Researcher: The target is the molybdopterin synthase sulfur carrier subunit from Alphaproteobacteria, and the binder is a 69-residue minibinder.
Target sequence: MITCVYFAWVREGIGCESETIAPPADCTSLADIIHWLKGQSPGHHRVLADPSALRFAINLDHATLESPIREGDELAIFPPITGG
Starting binder: SVQEAVEAIPKDYLAKAQQAFDAAVELGKNSPELNKLSEEDKDNYLIGVFLDKAKELKKAMLEGIAAVQ

Predicted structure:
Amino acid sequence: MITCVYFAWVREGIGCESETIAPPADCTSLADIIHWLKGQSPGHHRVLADPSALRFAINLDHATLESPIREGDELAIFPPITGG
Amino acid sequence: SVQEAVEAIPKDYLAKAQQAFDAAVELGKNSPELNKLSEEDKDNYLIGVFLDKAKELKKAMLEGIAAVQ
């Protein structure tokens, strides 16, 4: 189980501020999680279509798509704070 | 009651974390000295402000739960 927290237009586009997800056991990197998460709804697909346009934190530490992610982690997804 | 406090803490944490993000956005708008940085360096600085505040909020929430027990 992983807890996702969403901010700003990521929250608005997905339609919730947080959710708990149960990705497949073979999802071991953040990139794997984002790919799987894109398939969960049209909102997820639109928001996560270009992950390079987004920012991530795992357990409130800034993360990249190559970062490992584990059972019980908290994943924050948010846009660039400066817009760009 | 203890039950009500436990259920409110996750929502209160989420609300305060959303506010911390919005505050970092406003800090960027209201700090012209940050415009001396590249857009990337400014964004990284503001992400740090947001995440540091969120860590403090989560720590305070967890300490509050431990203190009730």
């Amino acid at each position: 189980m992983i807890t996702c927290v969403y901010f700003a237009w990521v929250r608005e586009g997905i339609g919730c501020e947080s959710e708990t997800i149960a990705p497949p056991a073979d999802c071991t990197s953040l990139a794997d999680i984002i790919h799987w998460l894109k398939g969960q709804s049209p909102g997820h697909h639109r928001v996560l279509a270009d992950p390079s346009a987004l920012r991530f934190a795992i357990n409130l530490d800034h993360a990249t798509l190559e970062s490992p992610i584990r059972e019980g982690d908290e994943l924050a997804i948010f846009p660039p704070i400066t817009g760009g | 009651s203890v039950q009500e406090a436990v259920e409110a803490i996750p929502k209160d944490y989420l609300a305060k974390a959303q506010q911390a993000f919005d505050a970092a956005v406003e800090l960027g708008k209201n700090s012209p000295e940050l415009n001396k940085l590249s857009e990337e360096d400014k964004d990284n600085y503001l992400i740090g402000v947001f995440l540091d505040k969120a860590k403090e909020l989560k720590k305070a929430m967890l300490e509050g739960i431990a203190a009730v027990q």

Modeller: Structures and outcomes here are computed, not measured: each change in binding reflects how a structure prediction model scores that variant's interface.

Researcher: What happens to affinity for the target when the binder takes three edits at once, Y to N at position 13, D to H at position 43 and N to S at position 44?

Modeller: Predicted affinity falls, by a large margin, so the starting design stays the incumbent. Y13 H-bonds to the target's E74, and N13 reaches nothing. D43 forms a salt bridge with the target's R55 and H-bonds to the backbone of I81 and T82; H43 keeps only the I81 bond, plus packing on P80 and T82. N44 has only a marginal contact, which S44 loses. The missing negative charge opposite R55 is a likely cost, though the edits aren't separated.

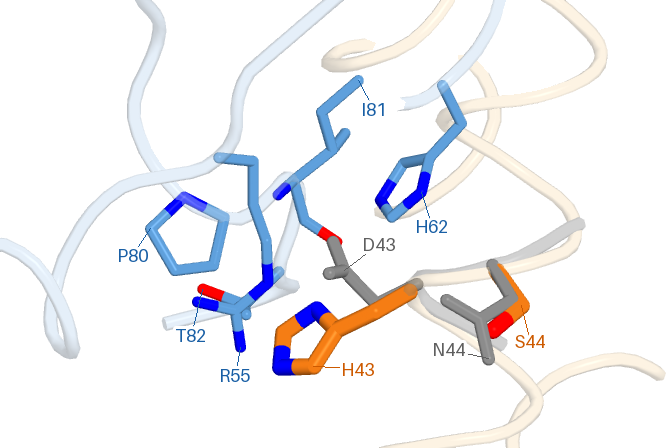
Binder edits D43H and N44S, with the old side chains in gray, the new ones in orange and target residues R55, H62, P80, I81 and T82 in blue. In every panel, a dashed line is a polar contact in that particular model; the discussion ignores those that don't recur across predictions.

Researcher: Rank the mutant with Y to N at position 13, Q to K at position 18 and I to M at position 47 against the incumbent: which binds more strongly?

Modeller: The incumbent is predicted to bind more strongly. N13 again loses the target's E74. Q18 H-bonds to R11 and to the backbone of Y6 on the target and packs on F7; K18 loses all that and sits near R11 with the same positive charge, which probably hurts. M47 still lies against the target's R55, H62 and F78 but leaves I81. The three effects can't be told apart.

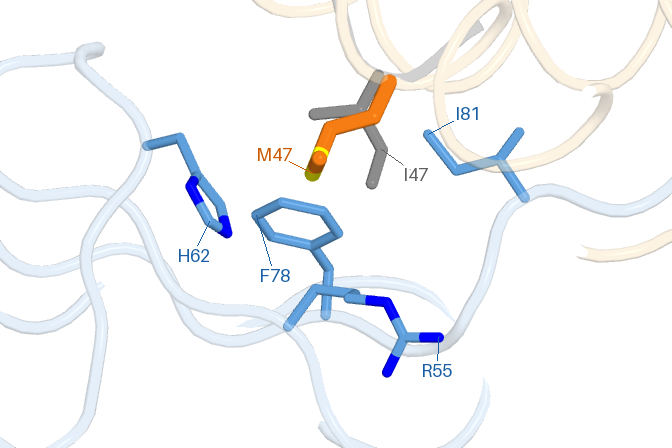
Binder edit I47M beside target residues R55, H62, F78 and I81.

Researcher: Should the mutant with A to S at position 17, D to N at position 52 and L to A at position 57 bind worse than the incumbent?

Modeller: No, it is predicted to bind better, and it becomes the incumbent. S17 rests on the target's F7 just as A17 did, and positions 52 and 57 touch nothing on the target before or after. Nearby, Y13 now packs on the target's E74 as well as H-bonding to it, while L14 loses E17 and Q18 loses its packing on R11. Those small shifts don't explain the gain, and no single edit can be credited.

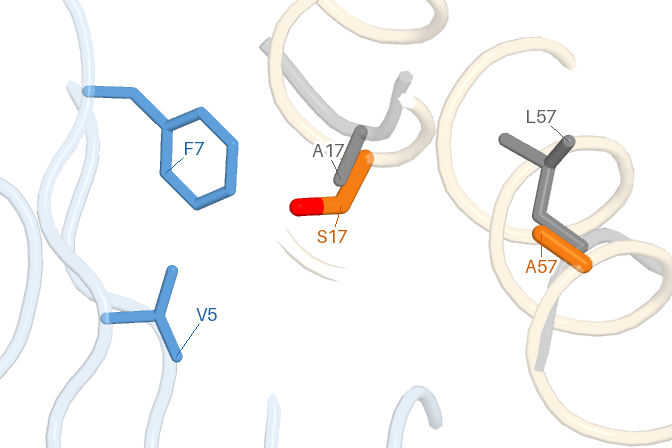
Binder edits A17S and L57A, with target residues V5 and F7.

Researcher: What happens to affinity when L becomes R at position 46?

Modeller: Predicted affinity falls, and the incumbent stays. L46 packs on the target's I81. R46 still does, and even adds an H-bond to the backbone of T82, but the binder's K42 loses its own contact with T82. With only one edit, the drop belongs to it. The likely reason is that a charged side chain suits a greasy neighbour like I81 less well than leucine does, and the new H-bond doesn't make up for it.

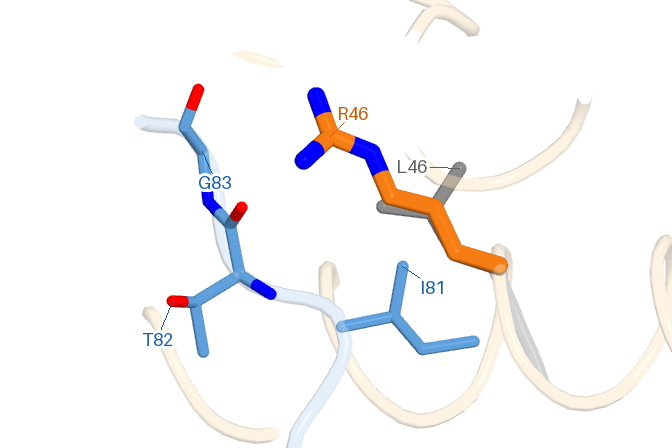
Binder edit L46R near target residues I81, T82 and G83.

Researcher: L to Y at position 14: does the mutant or the incumbent bind the target more strongly?

Modeller: Neither; they are predicted to be equivalent, and the incumbent is kept. L14 packs on the target's V5 and S18. Y14 holds on to V5 and gives up S18. Tyrosine's ring is probably hydrophobic enough to stand in for leucine against V5.

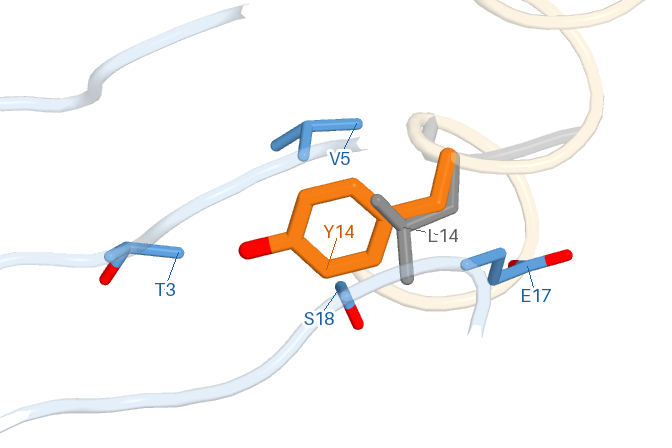
Binder edit L14Y near target residues T3, V5, E17 and S18.

Researcher: Would G to K at position 48 make the binder worse than the incumbent?

Modeller: No, about the same by prediction, so the incumbent stands. Neither G48 nor K48 contacts the target, and no other contact changes. A side chain pointing away from the partner has little chance to alter the interface directly.

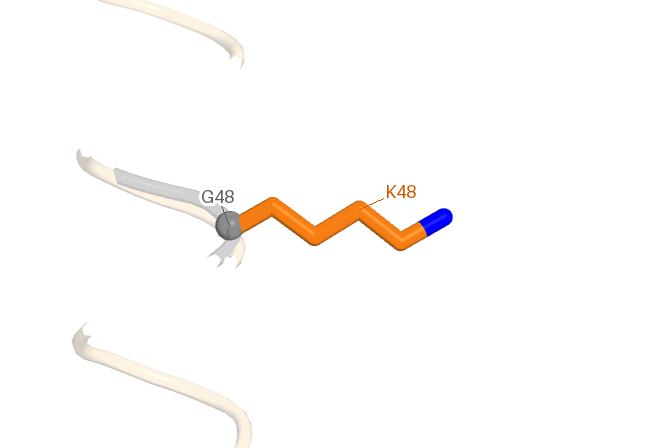
Binder edit G48K, with no target residue close enough to be drawn.

Researcher: What happens to affinity with S to A at position 17, which restores the original residue there, and A to Q at position 24?

Modeller: Predicted affinity falls sharply, and the incumbent stays. A17 still packs on the target's F7, and Q24 still packs on I81, as A24 did. The losses are at neighbours: L14 trades the target's V5 for E17, I47 leaves H62 and F50 leaves I81. A longer, polar side chain at position 24 may crowd the greasy surface around I81, but the pair of edits doesn't show which one is to blame.

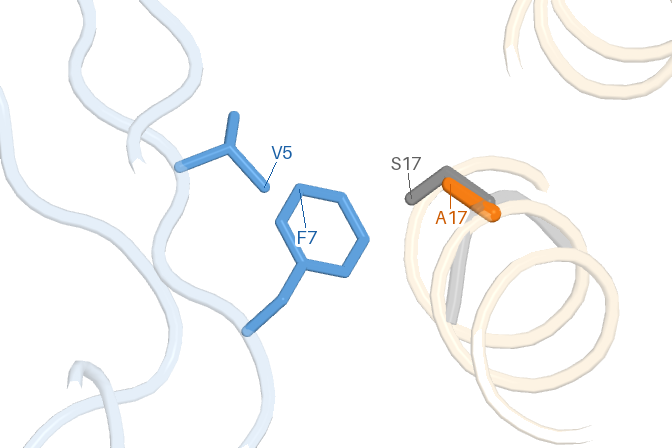
Binder edit S17A near target residues V5 and F7.

Researcher: Rank K to S at position 55 against the incumbent.

Modeller: The two look equivalent in the predictions, and the incumbent is kept. K55 packs on the target's L60 and forms a salt bridge with D61. S55 is too short for that: the salt bridge goes, and only a faint contact with L60 is left. This charge pair apparently adds little to the predicted binding.

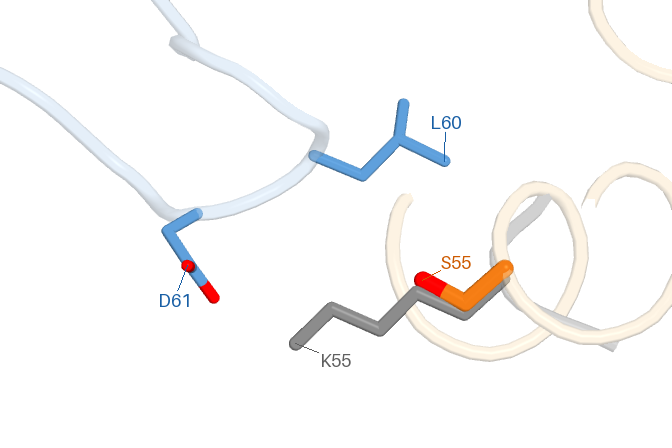
Binder edit K55S beside target residues L60 and D61.

Researcher: Should Q to Y at position 18, F to A at position 21 and L to V at position 51 together bind worse than the incumbent?

Modeller: Yes, far worse by prediction; the incumbent stays. The model doesn't settle on a reliable placement for this mutant, so its new contacts can't be read. In the incumbent, F21 packs on the target's F7, A8, F78, P79 and I81, Q18 H-bonds to R11 and the Y6 backbone, and L51 packs on A57, L60, D61 and H62. Cutting F21 down to alanine removes a lot of hydrophobic surface, a plausible but unproven main cause.

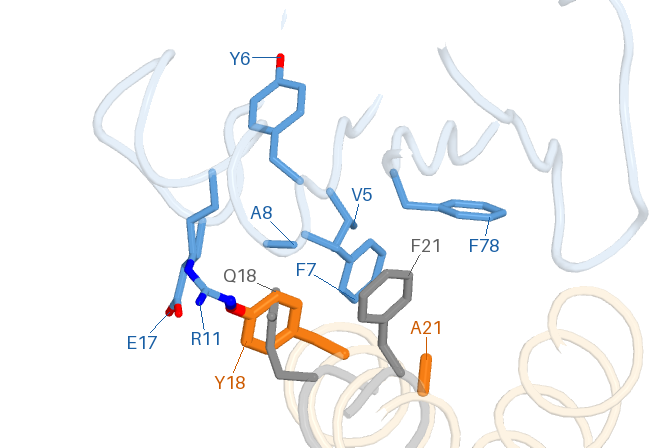
Binder edits Q18Y and F21A, with target residues V5, Y6, F7, A8, R11, E17 and F78.

Researcher: What does D to F at position 43 do to affinity?

Modeller: Predicted affinity falls, and the incumbent remains. D43's salt bridge with the target's R55 disappears, as do its H-bonds to the backbone of I81 and T82 and its packing on P80 and T82. F43 only lies against R55. The binder's V25, K42 and I47 each lose a contact too. This edit is alone, so the loss is its own: phenylalanine offers neither the charge nor the H-bonds that aspartate supplies.

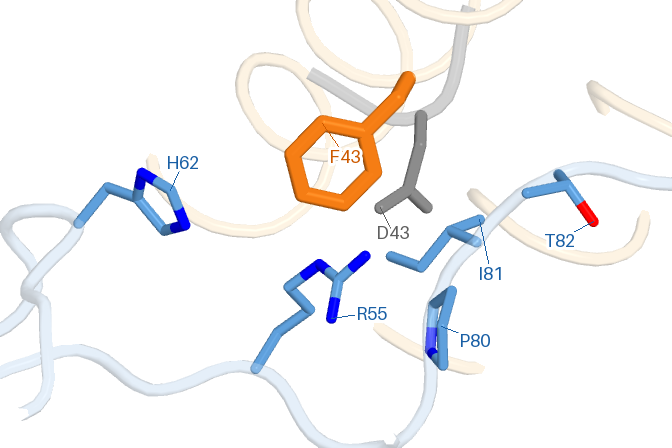
Binder edit D43F near target residues R55, H62, P80, I81 and T82.

Researcher: Q to E at position 18, K to L at position 42 and E to P at position 56: which is stronger, this mutant or the incumbent?

Modeller: The incumbent, according to the prediction. E18 gains a salt bridge with the target's R11 but loses the Y6 backbone and F7, and it sits near E17, another negative charge. L42 still packs on T82. Position 56 has no target contact either way, but proline tends to disrupt a helix, so it may share the blame with E18.

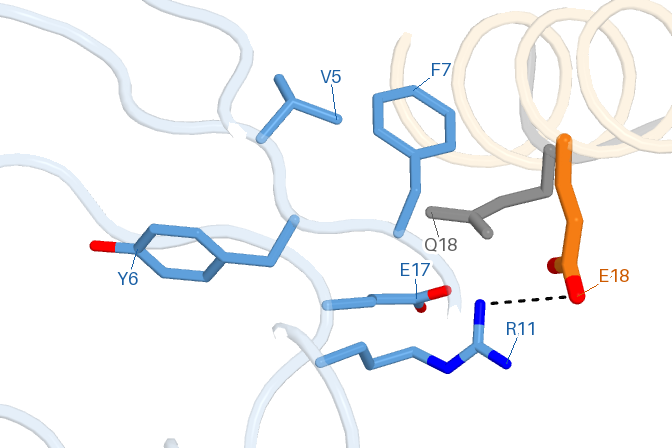
Binder edit Q18E near target residues V5, Y6, F7, R11 and E17.

Researcher: Would L to Q at position 14, E to R at position 39 and L to I at position 46 bind worse than the incumbent?

Modeller: Yes, worse by prediction, and the incumbent holds. Q14 H-bonds to the target's S18 but drops V5, which L14 covered. R39 makes the same marginal contact with T82 as E39, and I46 still packs on I81. The binder's A24 loses I81. Swapping a greasy side chain for a polar one beside V5 is a likely cost, though the other edits may contribute.

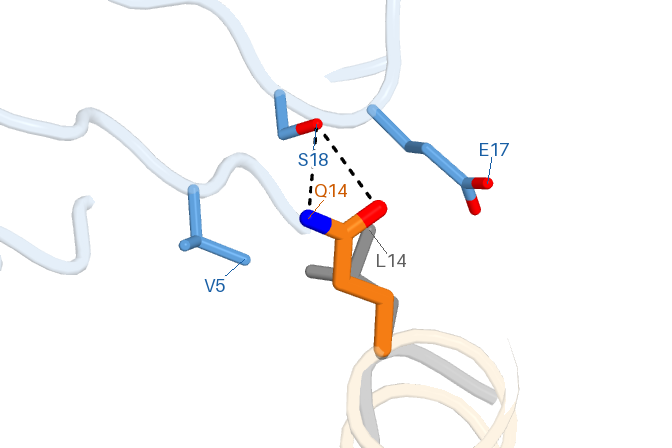
Binder edit L14Q with target residues V5, E17 and S18.

Researcher: What happens to affinity when G becomes A at position 64?

Modeller: Predicted affinity rises, and this mutant becomes the incumbent. Position 64 touches nothing on the target before or after, and no contact changes elsewhere, so the interface doesn't explain the gain. Alanine favours a helix more than glycine does, so a steadier helix is a reasonable guess.

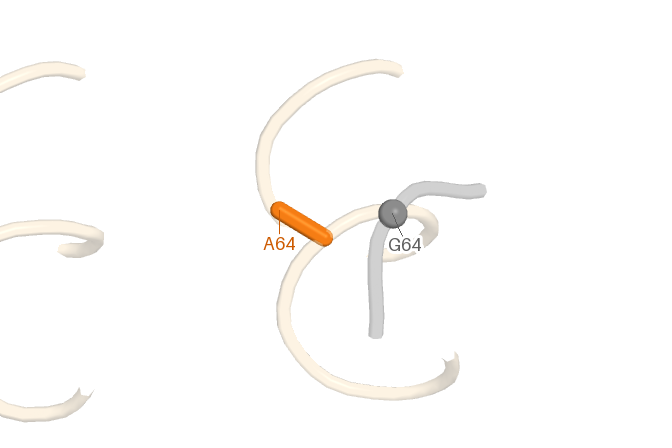
Binder edit G64A, with no target residue close enough to be drawn.

Researcher: Rank K to E at position 42 against the incumbent.

Modeller: Neither leads; they are predicted to bind about equally, and the incumbent is kept. E42 packs on the target's T82 just as K42 did, despite the reversed charge. D43 loses its H-bond to the T82 backbone, at no visible cost. The charge at position 42 seems to matter little.

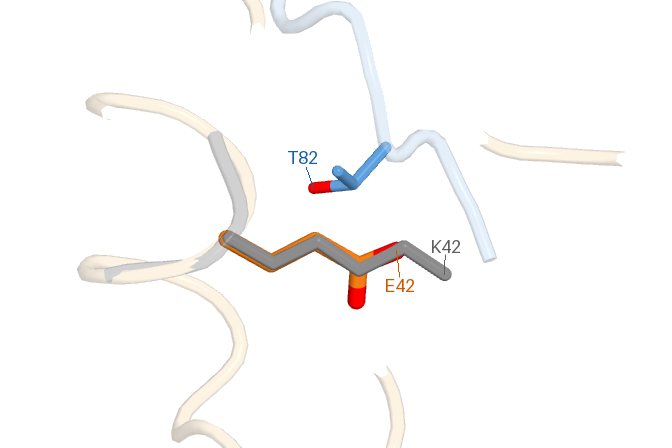
Binder edit K42E beside target residue T82.

Researcher: Should V to I at position 6 with P to K at position 10 bind worse than the incumbent?

Modeller: No, better by prediction, and it becomes the incumbent. Neither position contacts the target, before or after, and the listed contacts don't change. Lysine fits within a helix more easily than proline, which may help the binder hold its shape, but the two edits aren't separated.

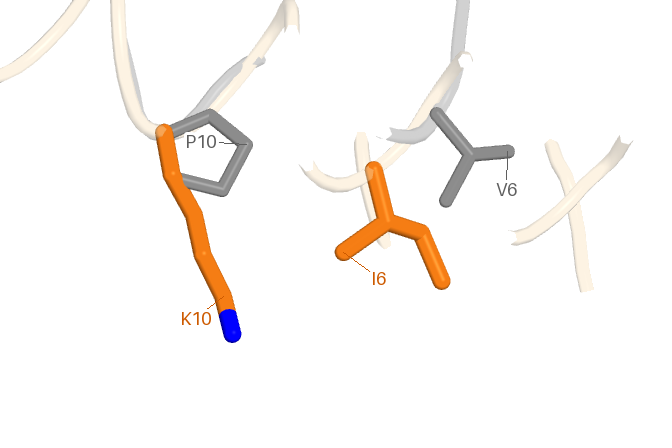
Binder edits V6I and P10K, with no target residue close enough to be drawn.

Researcher: What happens to affinity with L to N at position 14, I to L at position 47 and L to F at position 51?

Modeller: Predicted affinity falls, and the incumbent stays. N14 loses the target's V5 and only grazes S18. L47 keeps F78 and I81 but leaves R55 and H62. F51 keeps A57, L60 and H62 and adds D61. Around them, F21 loses A8 and P79, and F50 loses F78, while N44 gains an H-bond to R55. The hydrophobic packing looks poorer overall, with no one edit singled out.

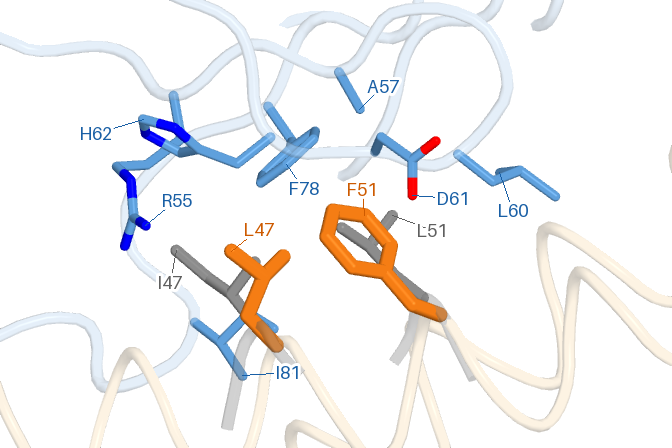
Binder edits L51F and I47L among target residues R55, A57, L60, D61, H62, F78 and I81.

Researcher: Q to E at position 18, K to H at position 42 and I to V at position 47: which ranks higher, mutant or incumbent?

Modeller: The incumbent is predicted to be stronger. E18 again swaps the Y6 backbone and F7 for a salt bridge with the target's R11, close to the like-charged E17. H42 stays on T82. V47, a smaller side chain, reaches F78 and I81 but no longer R55 or H62, and that lost surface may matter. N44's new H-bond to R55 doesn't rescue the mutant.

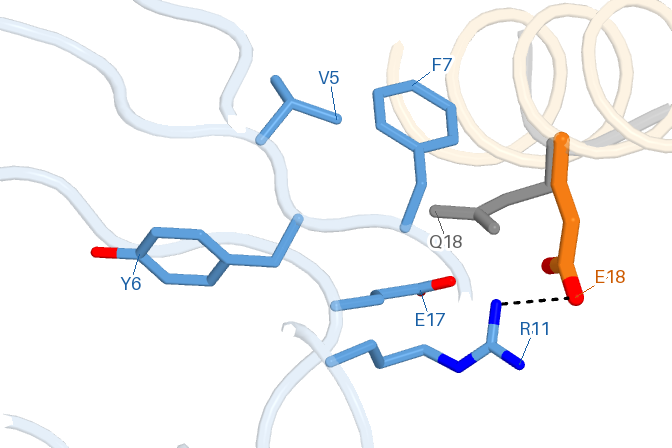
Binder edit Q18E with target residues V5, Y6, F7, R11 and E17.

Researcher: Would Y to W at position 13 and A to Y at position 24 bind worse than the incumbent?

Modeller: Yes, far worse by prediction; the incumbent stays. W13 packs on the target's E74 and L60 but loses Y13's H-bond to E74. Y24 hardly meets I81, where A24 packed well. A bulky ring probably fits badly at position 24, though W13 could share the fault.

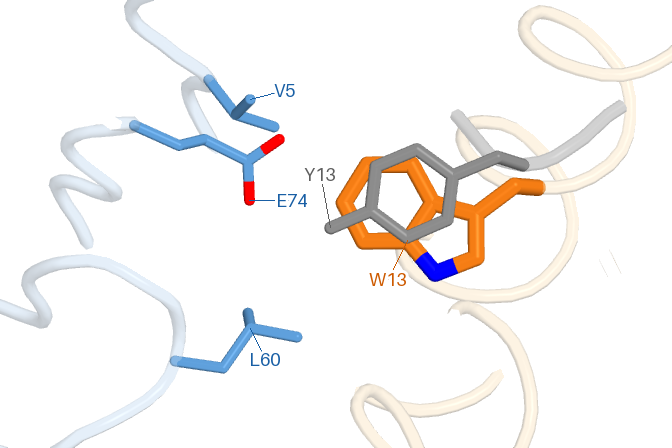
Binder edit Y13W near target residues V5, L60 and E74.

Researcher: What happens to affinity with F to L at position 21, L to R at position 46 and L to Y at position 51?

Modeller: Predicted affinity falls sharply, and the incumbent stays. L21 keeps the target's F7, F78 and I81 but loses A8 and P79. R46 still packs on I81, and Y51 keeps its contacts and adds F78. R46 alone was already predicted to cost affinity; the smaller, non-aromatic L21 may add to that.

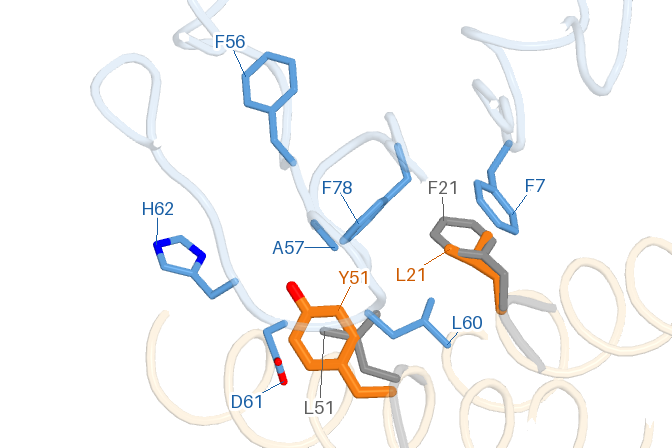
Binder edits L51Y and F21L among target residues F7, F56, A57, L60, D61, H62 and F78.

Researcher: Which design is best overall, and what does this target want from a binder?

Modeller: The best is the incumbent carrying V6I, P10K, A17S, D52N, L57A and G64A, predicted to bind far better than the start.
Final binder: SVQEAIEAIKKDYLAKSQQAFDAAVELGKNSPELNKLSEEDKDNYLIGVFLNKAKEAKKAMLEAIAAVQ

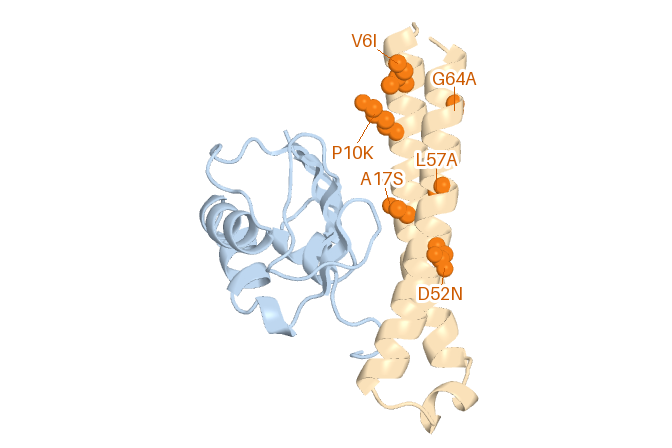
The whole final complex, with the target in pale blue, the binder in pale orange and the side chains that differ from the start as orange spheres.

Modeller: The predictions favor a hydrophobic centre framed by a few polar contacts. F21, L46, I47, F50 and L51 on the binder cover the target's F7, A57, L60, F78 and I81. Keep L46 greasy, since arginine alone costs affinity there. Keep F21 aromatic and I47 as isoleucine: every replacement tried sits in a losing mutant, though always with other edits. The same doubt applies to L51, and to A24, where small looks best.

Keep D43. It answers the target's R55 and the backbone beside it, and phenylalanine alone is enough to lose ground. Q18 is best left neutral and able to H-bond, and Y13 best left as tyrosine beside E74, though neither was tested alone. Position 14 accepts leucine or tyrosine; polar N and Q appear only in losing mutants.

Positions 42, 48 and 55 tolerate change, so they are poor places to look for gains. Every predicted improvement includes edits that never touch the target, which makes the helices' outer faces worth exploring, even though the contacts don't say why.